# Fitting an antibody to an acidic patch on a lipoyl-binding domain

An acidic protein surface poses an awkward problem for a binder. Its carboxylates are well solvated, and burying them is costly unless new partners replace the lost water. The site considered here, on a lipoyl-binding domain-containing protein from Bacillaceae, mixes such groups with basic side chains and exposed hydrophobic ones.

Target sequence: MTKLELITQEWMSQEIVTSPLYGTIEEVLIGTNQRVDEWEPLFIIKNLNGTFQQITVGISGILSKLNVSKNDQITPGFVMAHIIPDK

Starting antibody Fv, heavy and light chains: VH: QVQLVQSGGGLVQPGGSLRVSCAASGFTLSYREMDWVRQAPGKGFEWVGRSEYESGSYTTEYAASVRGRFTISRHTSEDLLYLELNTVKTEDTAVYFCARGLSSKRGDELTPGNLNIWGQGTMVTVSS VL: DIQMTQSPSSVSASVGDRVIITCRASQGISNFLAWYQQKPGRAPRLLIYDASKLKSGVPSRFSGRGSGTEFTLTINSLQPEDFATYYCQQYDSDPLTFGGGTKVEIK

Modelled complex:
């Protein structure tokens, strides 16, 4: 299975999940205030060439803000979500 | 909260067929790794098989003991996972669990990992 | 297939005791090992993944160590709710395989 690892960025005591690529949100697999486990799939992205990739992160915590919905177009650097990480 | 709710099961004669079901609640089943694992009465666990999303489609893998007899399928719009047991044998008697898998990092790749959420189990008894 | 050997098969211990359970793999599995707790009539609960990482919500008295072929689960200061059977499981390669289990009984 091909899965895309995202490296989160710290912003004001939260981790920010940004898009690494151009594409369309095919599916949102996580909701606001839900627990995120390490390597849990958060999004499915349809790339411009029509291929699908999972977006995962290597942290655990609570998803505090969700900025995307299914069918949204995304570009590199777009902030898709915020996670309050576990200590 | 996130959970897996199982149904189906029961008594079946050797050579018969049975379907067990697993429903996702609080999350969507779509695109997630799902595994089936069984536990014979008073014994440990045996992995049965996996369904996962790979390169634009769902693929399945089976333990050798059940390959060709069992089928894993999904009704993704309903958040349902199925295990169809065909040509059953007495050694198939067990509690069957569905589980959601969580990836593990292997170098630059993510591969199937631990089973982090389990259904409550469904008993299948194969008896004459 | 990777064979997982657990020891001991059972242990009797008192509340407050330190319990150590070992798991050996028939070949190297790096850190791709999980520990589960199962109480009678219930589904397993994930405790430890990647050999040493504590699943969220699991008490810190549980810890895991090891890599390669030798792994341990330690329960520091055993509590009454820790009476259960514990299983290791490798996910280095298919088929996924489990240890035979260790039953922890409270004296």
């Amino acid at each position: 299975m091909t899965k895309l690892e995202l490296i989160t960025q710290e912003w004001m005591s939260q981790e920010i999940v940004t898009s690494p690529l151009y594409g369309t949100i095919e599916e949102v697999l996580i909701g606001t205030n839900q627990r995120v486990d390490e390597w849990e799939p958060l999004f499915i992205i349809k790339n411009l060439n029509g291929t699908f990739q999972q977006i995962t992160v290597g942290i655990s915590g609570i998803l505090s803000k969700l900025n995307v919905s299914k069918n949204d177009q995304i570009t590199p650097g777009f902030v898709m979500a915020h996670i309050i990480p576990d200590k | 909260q996130v959970q897996l709710v199982q149904s189906g099961g029961g008594l079946v004669q050797p050579g018969g067929s049975l379907r067990v079901s697993c429903a996702a609640s609080g999350f969507t089943l779509s695109y997630r790794e799902m595994d089936w694992v069984r536990q014979a009465p008073g014994k440990g666990f045996e992995w049965v098989g996996r369904s996962e999303y790979e390169s634009g489609s769902y693929t399945t893998e089976y333990a050798a003991s059940v390959r060709g007899r069992f089928t894993i399928s999904r009704h993704t719009s309903e958040d349902l996972l199925y295990l169809e047991l065909n040509t059953v044998k007495t050694e198939d008697t067990a509690v069957y669990f569905c589980a959601r898998g969580l990836s593990s990092k292997r170098g630059d790749e993510l591969t199937p990992g631990n089973l982090n959420i389990w259904g409550q189990g469904t008993m299948v008894t194969v008896s004459s | 297939d990777i064979q997982m050997t657990q020891s001991p098969s059972s242990v009797s211990a008192s509340v407050g005791d330190r319990v150590i359970i070992t798991c050996r793999a028939s070949q190297g599995i790096s850190n791709f090992l999980a520990w589960y707790q199962q109480k009678p009539g219930r589904a397993p609960r994930l405790l430890i993944y990647d050999a040493s990482k504590l699943k969220s919500g699991v008490p810190s008295r549980f810890s895991g160590r090891g890599s390669g072929t030798e792994f341990t689960l330690t329960i520091n200061s055993l509590q009454p709710e820790d009476f259960a059977t514990y299983y290791c499981q490798q996910y280095d390669s298919d088929p996924l395989t489990f240890g035979g289990g260790t039953k922890v009984e409270i004296k």

All structures described here, and all gains, losses and ties in binding, are computed rather than measured. Numbering is sequential along each chain. Antibody residues are marked heavy or light, and unmarked residues belong to the target. Each mutant is compared with its parent, the best design so far.

## 1. Heavy K105V

With heavy K105V, predicted affinity worsens greatly. In the parent, this CDR-H3 lysine forms a salt bridge with Glu5 and lies against Trp39. Valine has neither the charge nor the reach, which may explain the loss, although the mutant cannot be placed reliably on the target.

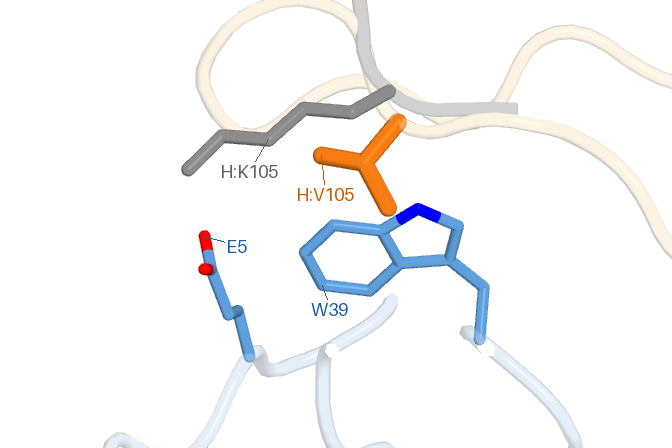
Heavy K105V is overlaid on the parent's pose, with the old side chain gray, the new one orange, and target Glu5 and Trp39 blue. Only one of the repeated predictions is pictured each time, with dashes for its possible hydrogen bonds; the discussion ignores those that don't recur across predictions.

## 2. Light S56H

With light S56H in place, predicted binding rises. Serine and histidine at this CDR-L2 position both hydrogen-bond to Arg35 and rest against it, so the contacts do not explain the gain. The ring may simply offer the arginine a broader surface. The change is carried forward.

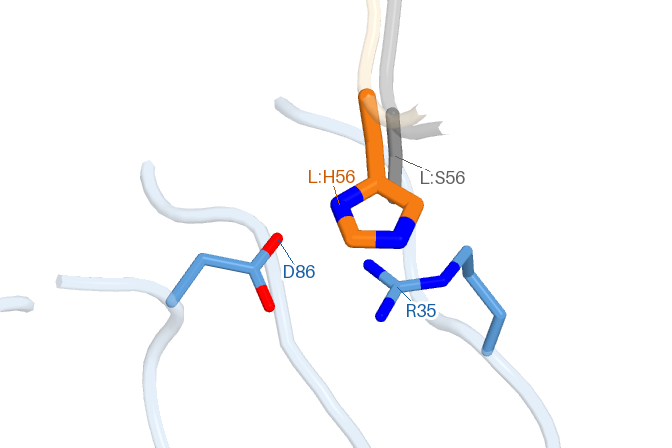
Light S56H is shown with target Arg35 and Asp86.

## 3. Heavy Y31N

The heavy Y31N mutant is expected to bind less tightly than the parent. The CDR-H1 tyrosine covers Glu27 and Ile44, a surface that the small, polar asparagine probably cannot span. The mutant's own pose is uncertain.

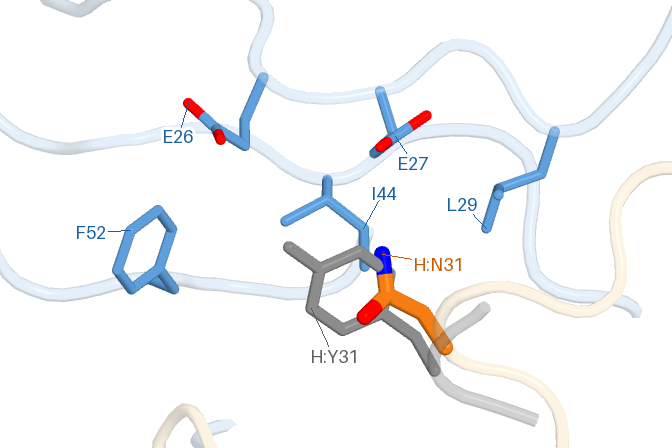
Heavy Y31N is shown among target residues including Glu27, Leu29 and Ile44.

## 4. Heavy R100S

Under heavy R100S, modelled binding is worse. The CDR-H3 arginine pairs with Glu40, whereas serine is short and neutral. No dependable pose emerges, but loss of a countercharge for the acidic patch is the likely cause.

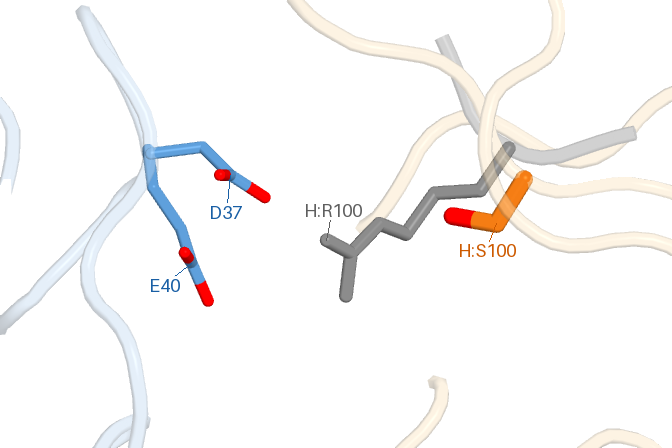
Heavy R100S appears beside target Asp37 and Glu40.

## 5. Light K53Y

Light K53Y lowers computed affinity. The parent's CDR-L2 lysine makes a salt bridge with Glu38, which in the starting design also lies near the like-charged light Asp50. Tyrosine presumably leaves these acids less well compensated, though its placement is unresolved.

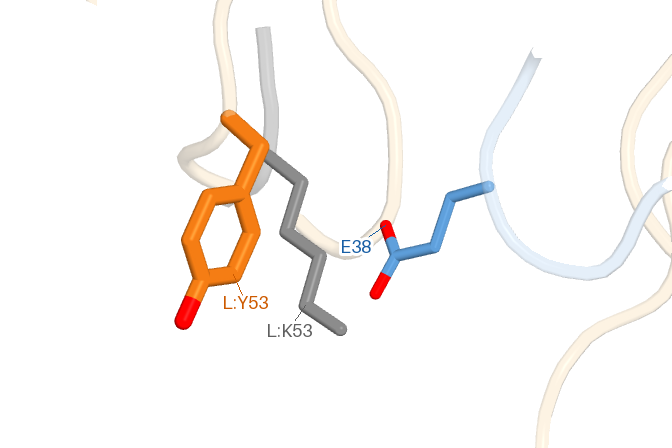
Light K53Y is drawn with target Glu38.

## 6. Light L96W

With light L96W in place, predicted binding rises. Neither side chain at this CDR-L3 position touches the target persistently, yet heavy Tyr31 gains packing against Leu29, and heavy Arg32 against Pro41. The larger ring may act indirectly, by adjusting the heavy-chain loops. This mutant becomes the parent.

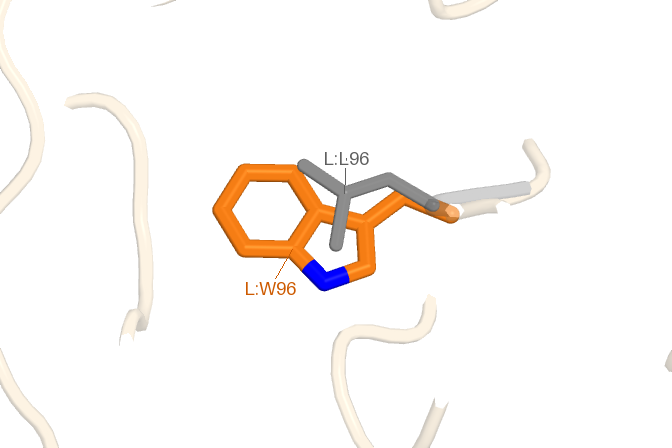
Light L96W is shown with no target residue near enough to draw.

## 7. Heavy Y31L and light H56R

The mutant combining heavy Y31L and light H56R is predicted to bind far less tightly than the parent. It gives up the tyrosine ring lying across Glu27, Leu29 and Ile44, and replaces the histidine partner of Arg35 with a positive charge. Its pose is unreliable, and the loss cannot be assigned to either change alone.

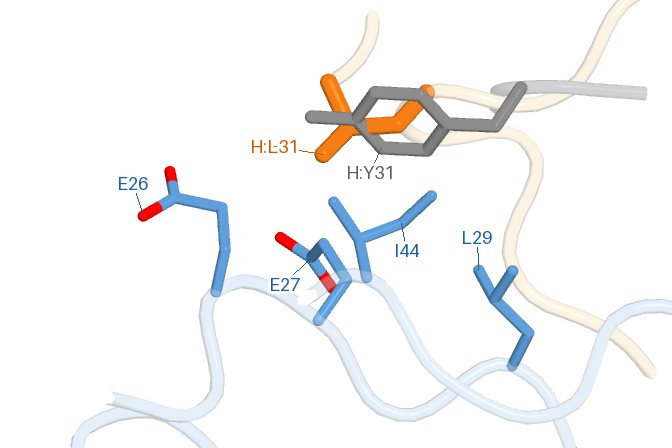
Heavy Y31L is shown with target Glu26, Glu27, Leu29 and Ile44.

## 8. Heavy R32K

Under heavy R32K, computed binding is worse. The CDR-H1 arginine hydrogen-bonds to the Leu29 backbone, forms a salt bridge with Glu40 and leans on Pro41. Lysine keeps only the Pro41 contact. Charge alone thus seems insufficient, probably because a branched guanidinium group can reach separate acceptors that a single amine cannot.

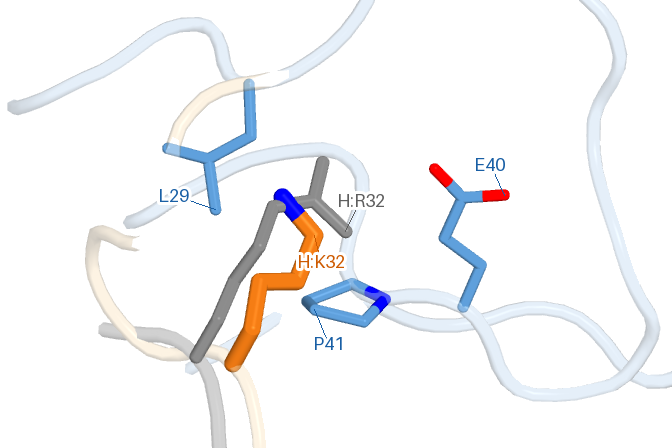
Heavy R32K appears with target Leu29, Glu40 and Pro41.

## 9. Heavy G56W

With heavy G56W, predicted affinity is essentially maintained. The CDR-H2 glycine has no lasting target contact, while tryptophan reaches Thr51 and Phe52. The cost of accommodating so large a residue may offset this peripheral packing, and the change is not kept.

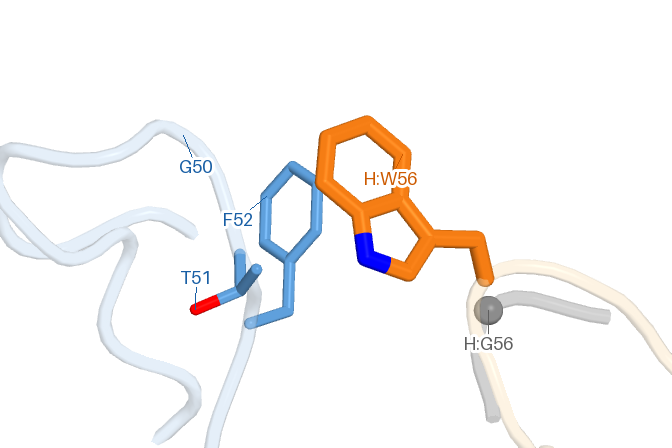
Heavy G56W is drawn with target Gly50, Thr51 and Phe52.

## 10. Heavy E33Y

With heavy E33Y in place, modelled binding rises. The CDR-H1 glutamate makes no stable contact, whereas tyrosine hydrogen-bonds to Lys3, although heavy Leu102 loses its packing against Glu40. Both the new bond and the removal of a negative charge near an acidic target may help. The change is retained.

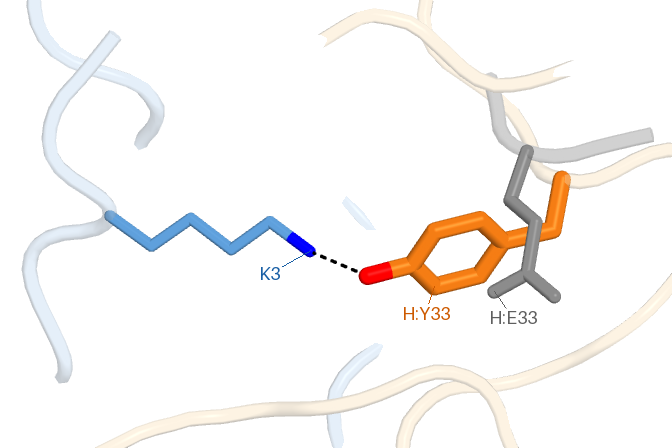
Heavy E33Y is shown beside target Lys3.

## 11. Heavy K105H

The heavy K105H mutant is expected to bind less tightly than the parent. Histidine preserves the contact with Trp39 but not the salt bridge with Glu5, and heavy Arg32 slips off Pro41. Together with the valine result, this suggests that the position needs a long, positively charged side chain.

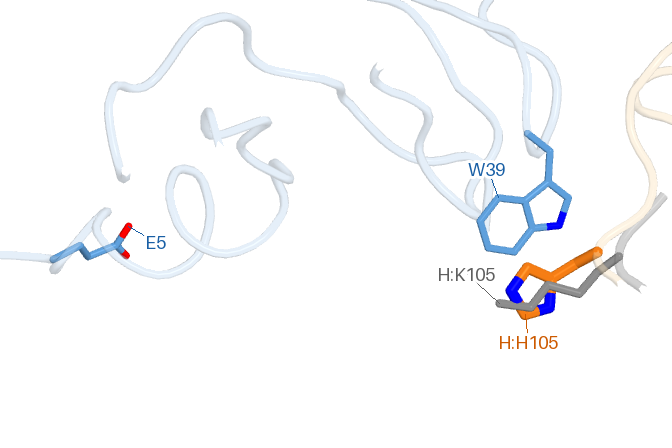
Heavy K105H appears with target Glu5 and Trp39.

## 12. Heavy L110F

Under heavy L110F, predicted binding is largely unaffected. The CDR-H3 leucine sits against Lys3, Glu5, Trp39 and Thr56, and phenylalanine keeps all but Glu5. Either hydrophobic side chain appears to serve, and the parent stands.

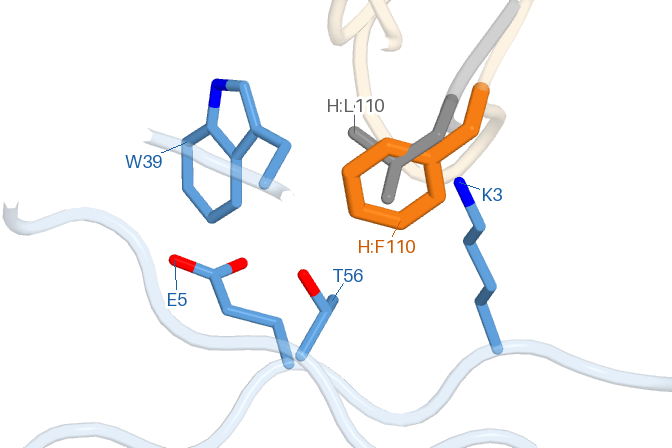
Heavy L110F is drawn with target Lys3, Glu5, Trp39 and Thr56.

## 13. Heavy R100K

Heavy R100K leaves computed affinity about the same. Arginine here bridges Asp37 and Glu40, while lysine reaches only Glu40. Heavy Leu102 regains Glu40, and heavy Ser103 packs against Trp39 and bonds to its backbone. Conversely, heavy Arg32 loses packing with Glu40 and Pro41, as does heavy Leu110 with Thr56. These shifts seem to cancel, and the parent is unchanged.

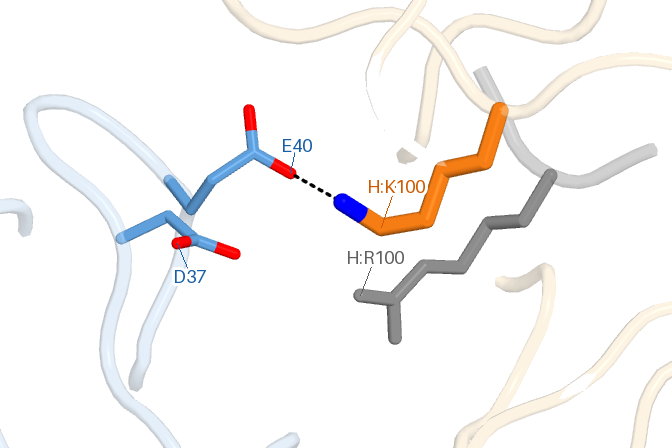
Heavy R100K is shown with target Asp37 and Glu40.

## 14. Light H56R

With light H56R in place, predicted binding falls. Histidine hydrogen-bonds to Arg35 and nestles against both it and Asp86. Arginine still touches Arg35, but loses the hydrogen bond and the Asp86 contact and brings like charges together. This probable repulsion may also have contributed in mutant 7.

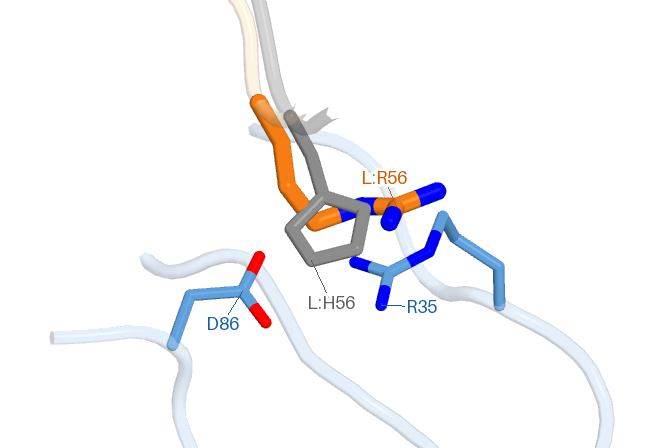
Light H56R appears beside target Arg35 and Asp86.

## 15. Heavy S30N

The heavy S30N mutant is predicted to bind about as tightly as the parent. The CDR-H1 serine only grazes Glu27 and Leu29, whereas asparagine packs against Glu27 and hydrogen-bonds to it. That bond may do little more than replace one to water. The change is not adopted.

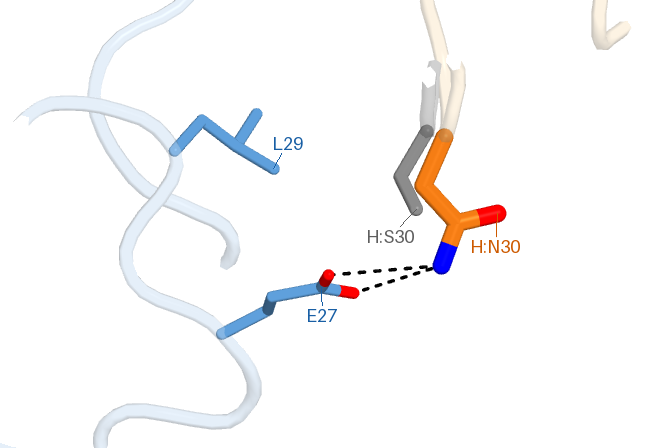
Heavy S30N is drawn with target Glu27 and Leu29.

## 16. Heavy R100K and heavy L110F

Under heavy R100K and heavy L110F together, modelled binding is better. Lysine holds Glu40 but releases Asp37, and phenylalanine keeps Lys3 and Trp39 but not Glu5 or Thr56. Elsewhere, heavy Tyr31 gains a hydrogen bond to Glu27 and heavy Leu102 again meets Glu40, while heavy Asn116 loses its bond to Asp37. Heavy Arg32 exchanges packing against Glu40 and Pro41 for a hydrogen bond to the Pro41 backbone.

Each change alone is neutral on this same parent, so the gain seems to require both, perhaps because they let CDR-H1 settle more favorably. Both are carried forward.

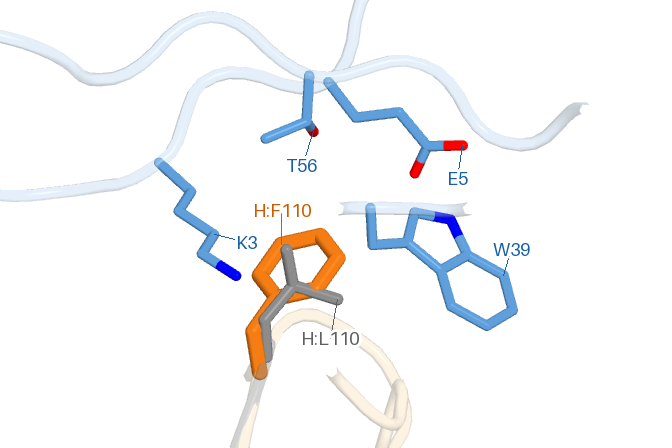
Heavy L110F, one of the paired changes, is shown with target Lys3, Glu5, Trp39 and Thr56.

## 17. Heavy R32I and heavy F110W

With heavy R32I and heavy F110W, predicted affinity worsens sharply. Isoleucine merely touches Pro41, forfeiting the Glu40 salt bridge and the bonds to the Leu29 and Pro41 backbones. Tryptophan adds a bond to the Lys3 backbone and extends the packing to Glu5 and Thr56.

The surrounding contacts also shift. Heavy Gly26 loses its bond to Gln34, which heavy Val2 now touches, and heavy Asn116 regains Asp37. Heavy Tyr31 trades its Glu27 bond and Leu29 packing for a backbone bond to Gln54. Mutant 8 makes the missing arginine a plausible cause, but neither change is tested alone, and neither is kept.

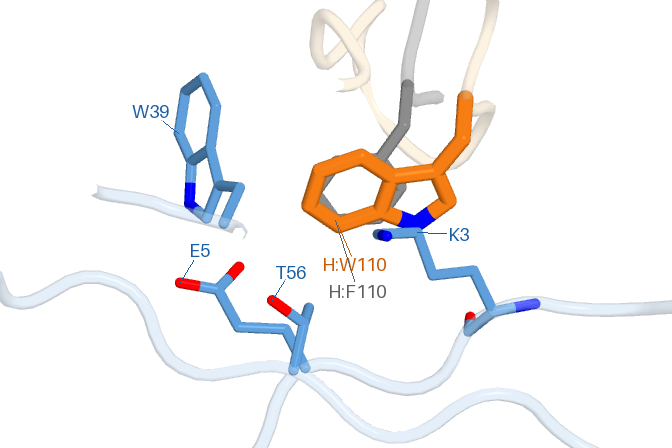
Heavy F110W appears with target Lys3, Glu5, Trp39 and Thr56.

## What the target asks of a binder

The best design is mutant 16, which is predicted to bind far better than the starting antibody. It carries heavy E33Y, R100K and L110F, with light S56H and L96W.

Final sequence: VH: QVQLVQSGGGLVQPGGSLRVSCAASGFTLSYRYMDWVRQAPGKGFEWVGRSEYESGSYTTEYAASVRGRFTISRHTSEDLLYLELNTVKTEDTAVYFCAKGLSSKRGDEFTPGNLNIWGQGTMVTVSS VL: DIQMTQSPSSVSASVGDRVIITCRASQGISNFLAWYQQKPGRAPRLLIYDASKLKHGVPSRFSGRGSGTEFTLTINSLQPEDFATYYCQQYDSDPWTFGGGTKVEIK

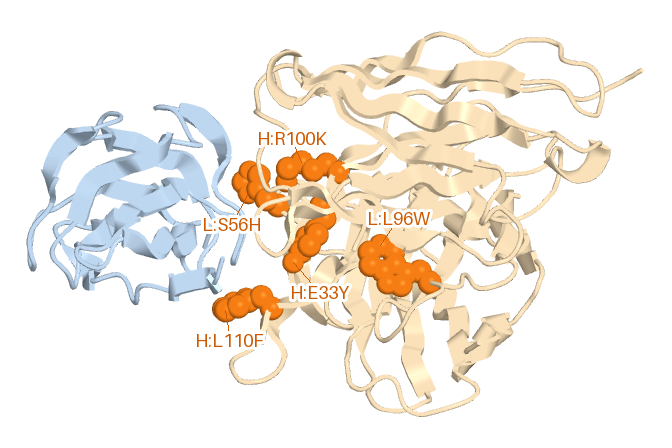
The final complex is shown with the target pale blue, the antibody pale orange, and side chains that differ from the start as orange spheres.

The predictions favor well-placed positive charges against the target's acids. Heavy position 105 prefers lysine, which reaches Glu5 while lying along Trp39. Heavy position 100 accepts lysine or arginine opposite Glu40, whereas heavy position 32 prefers arginine, which also engages the backbone. Around these charges, the models favor rings: heavy Tyr31 over Glu27, Leu29 and Ile44, light His56 against Arg35 and Asp86, and heavy Phe110 on Lys3 and Trp39 when accompanied by heavy Lys100.

Heavy Tyr33, light Trp96 and light Lys53 are also preferred to the alternatives tried, although none has a steady target contact in the final model. The predictions disfavor removing the interfacial positive charges, shrinking heavy Tyr31 or placing an arginine opposite Arg35. Extra contacts from heavy positions 30 and 56 bring no clear predicted benefit.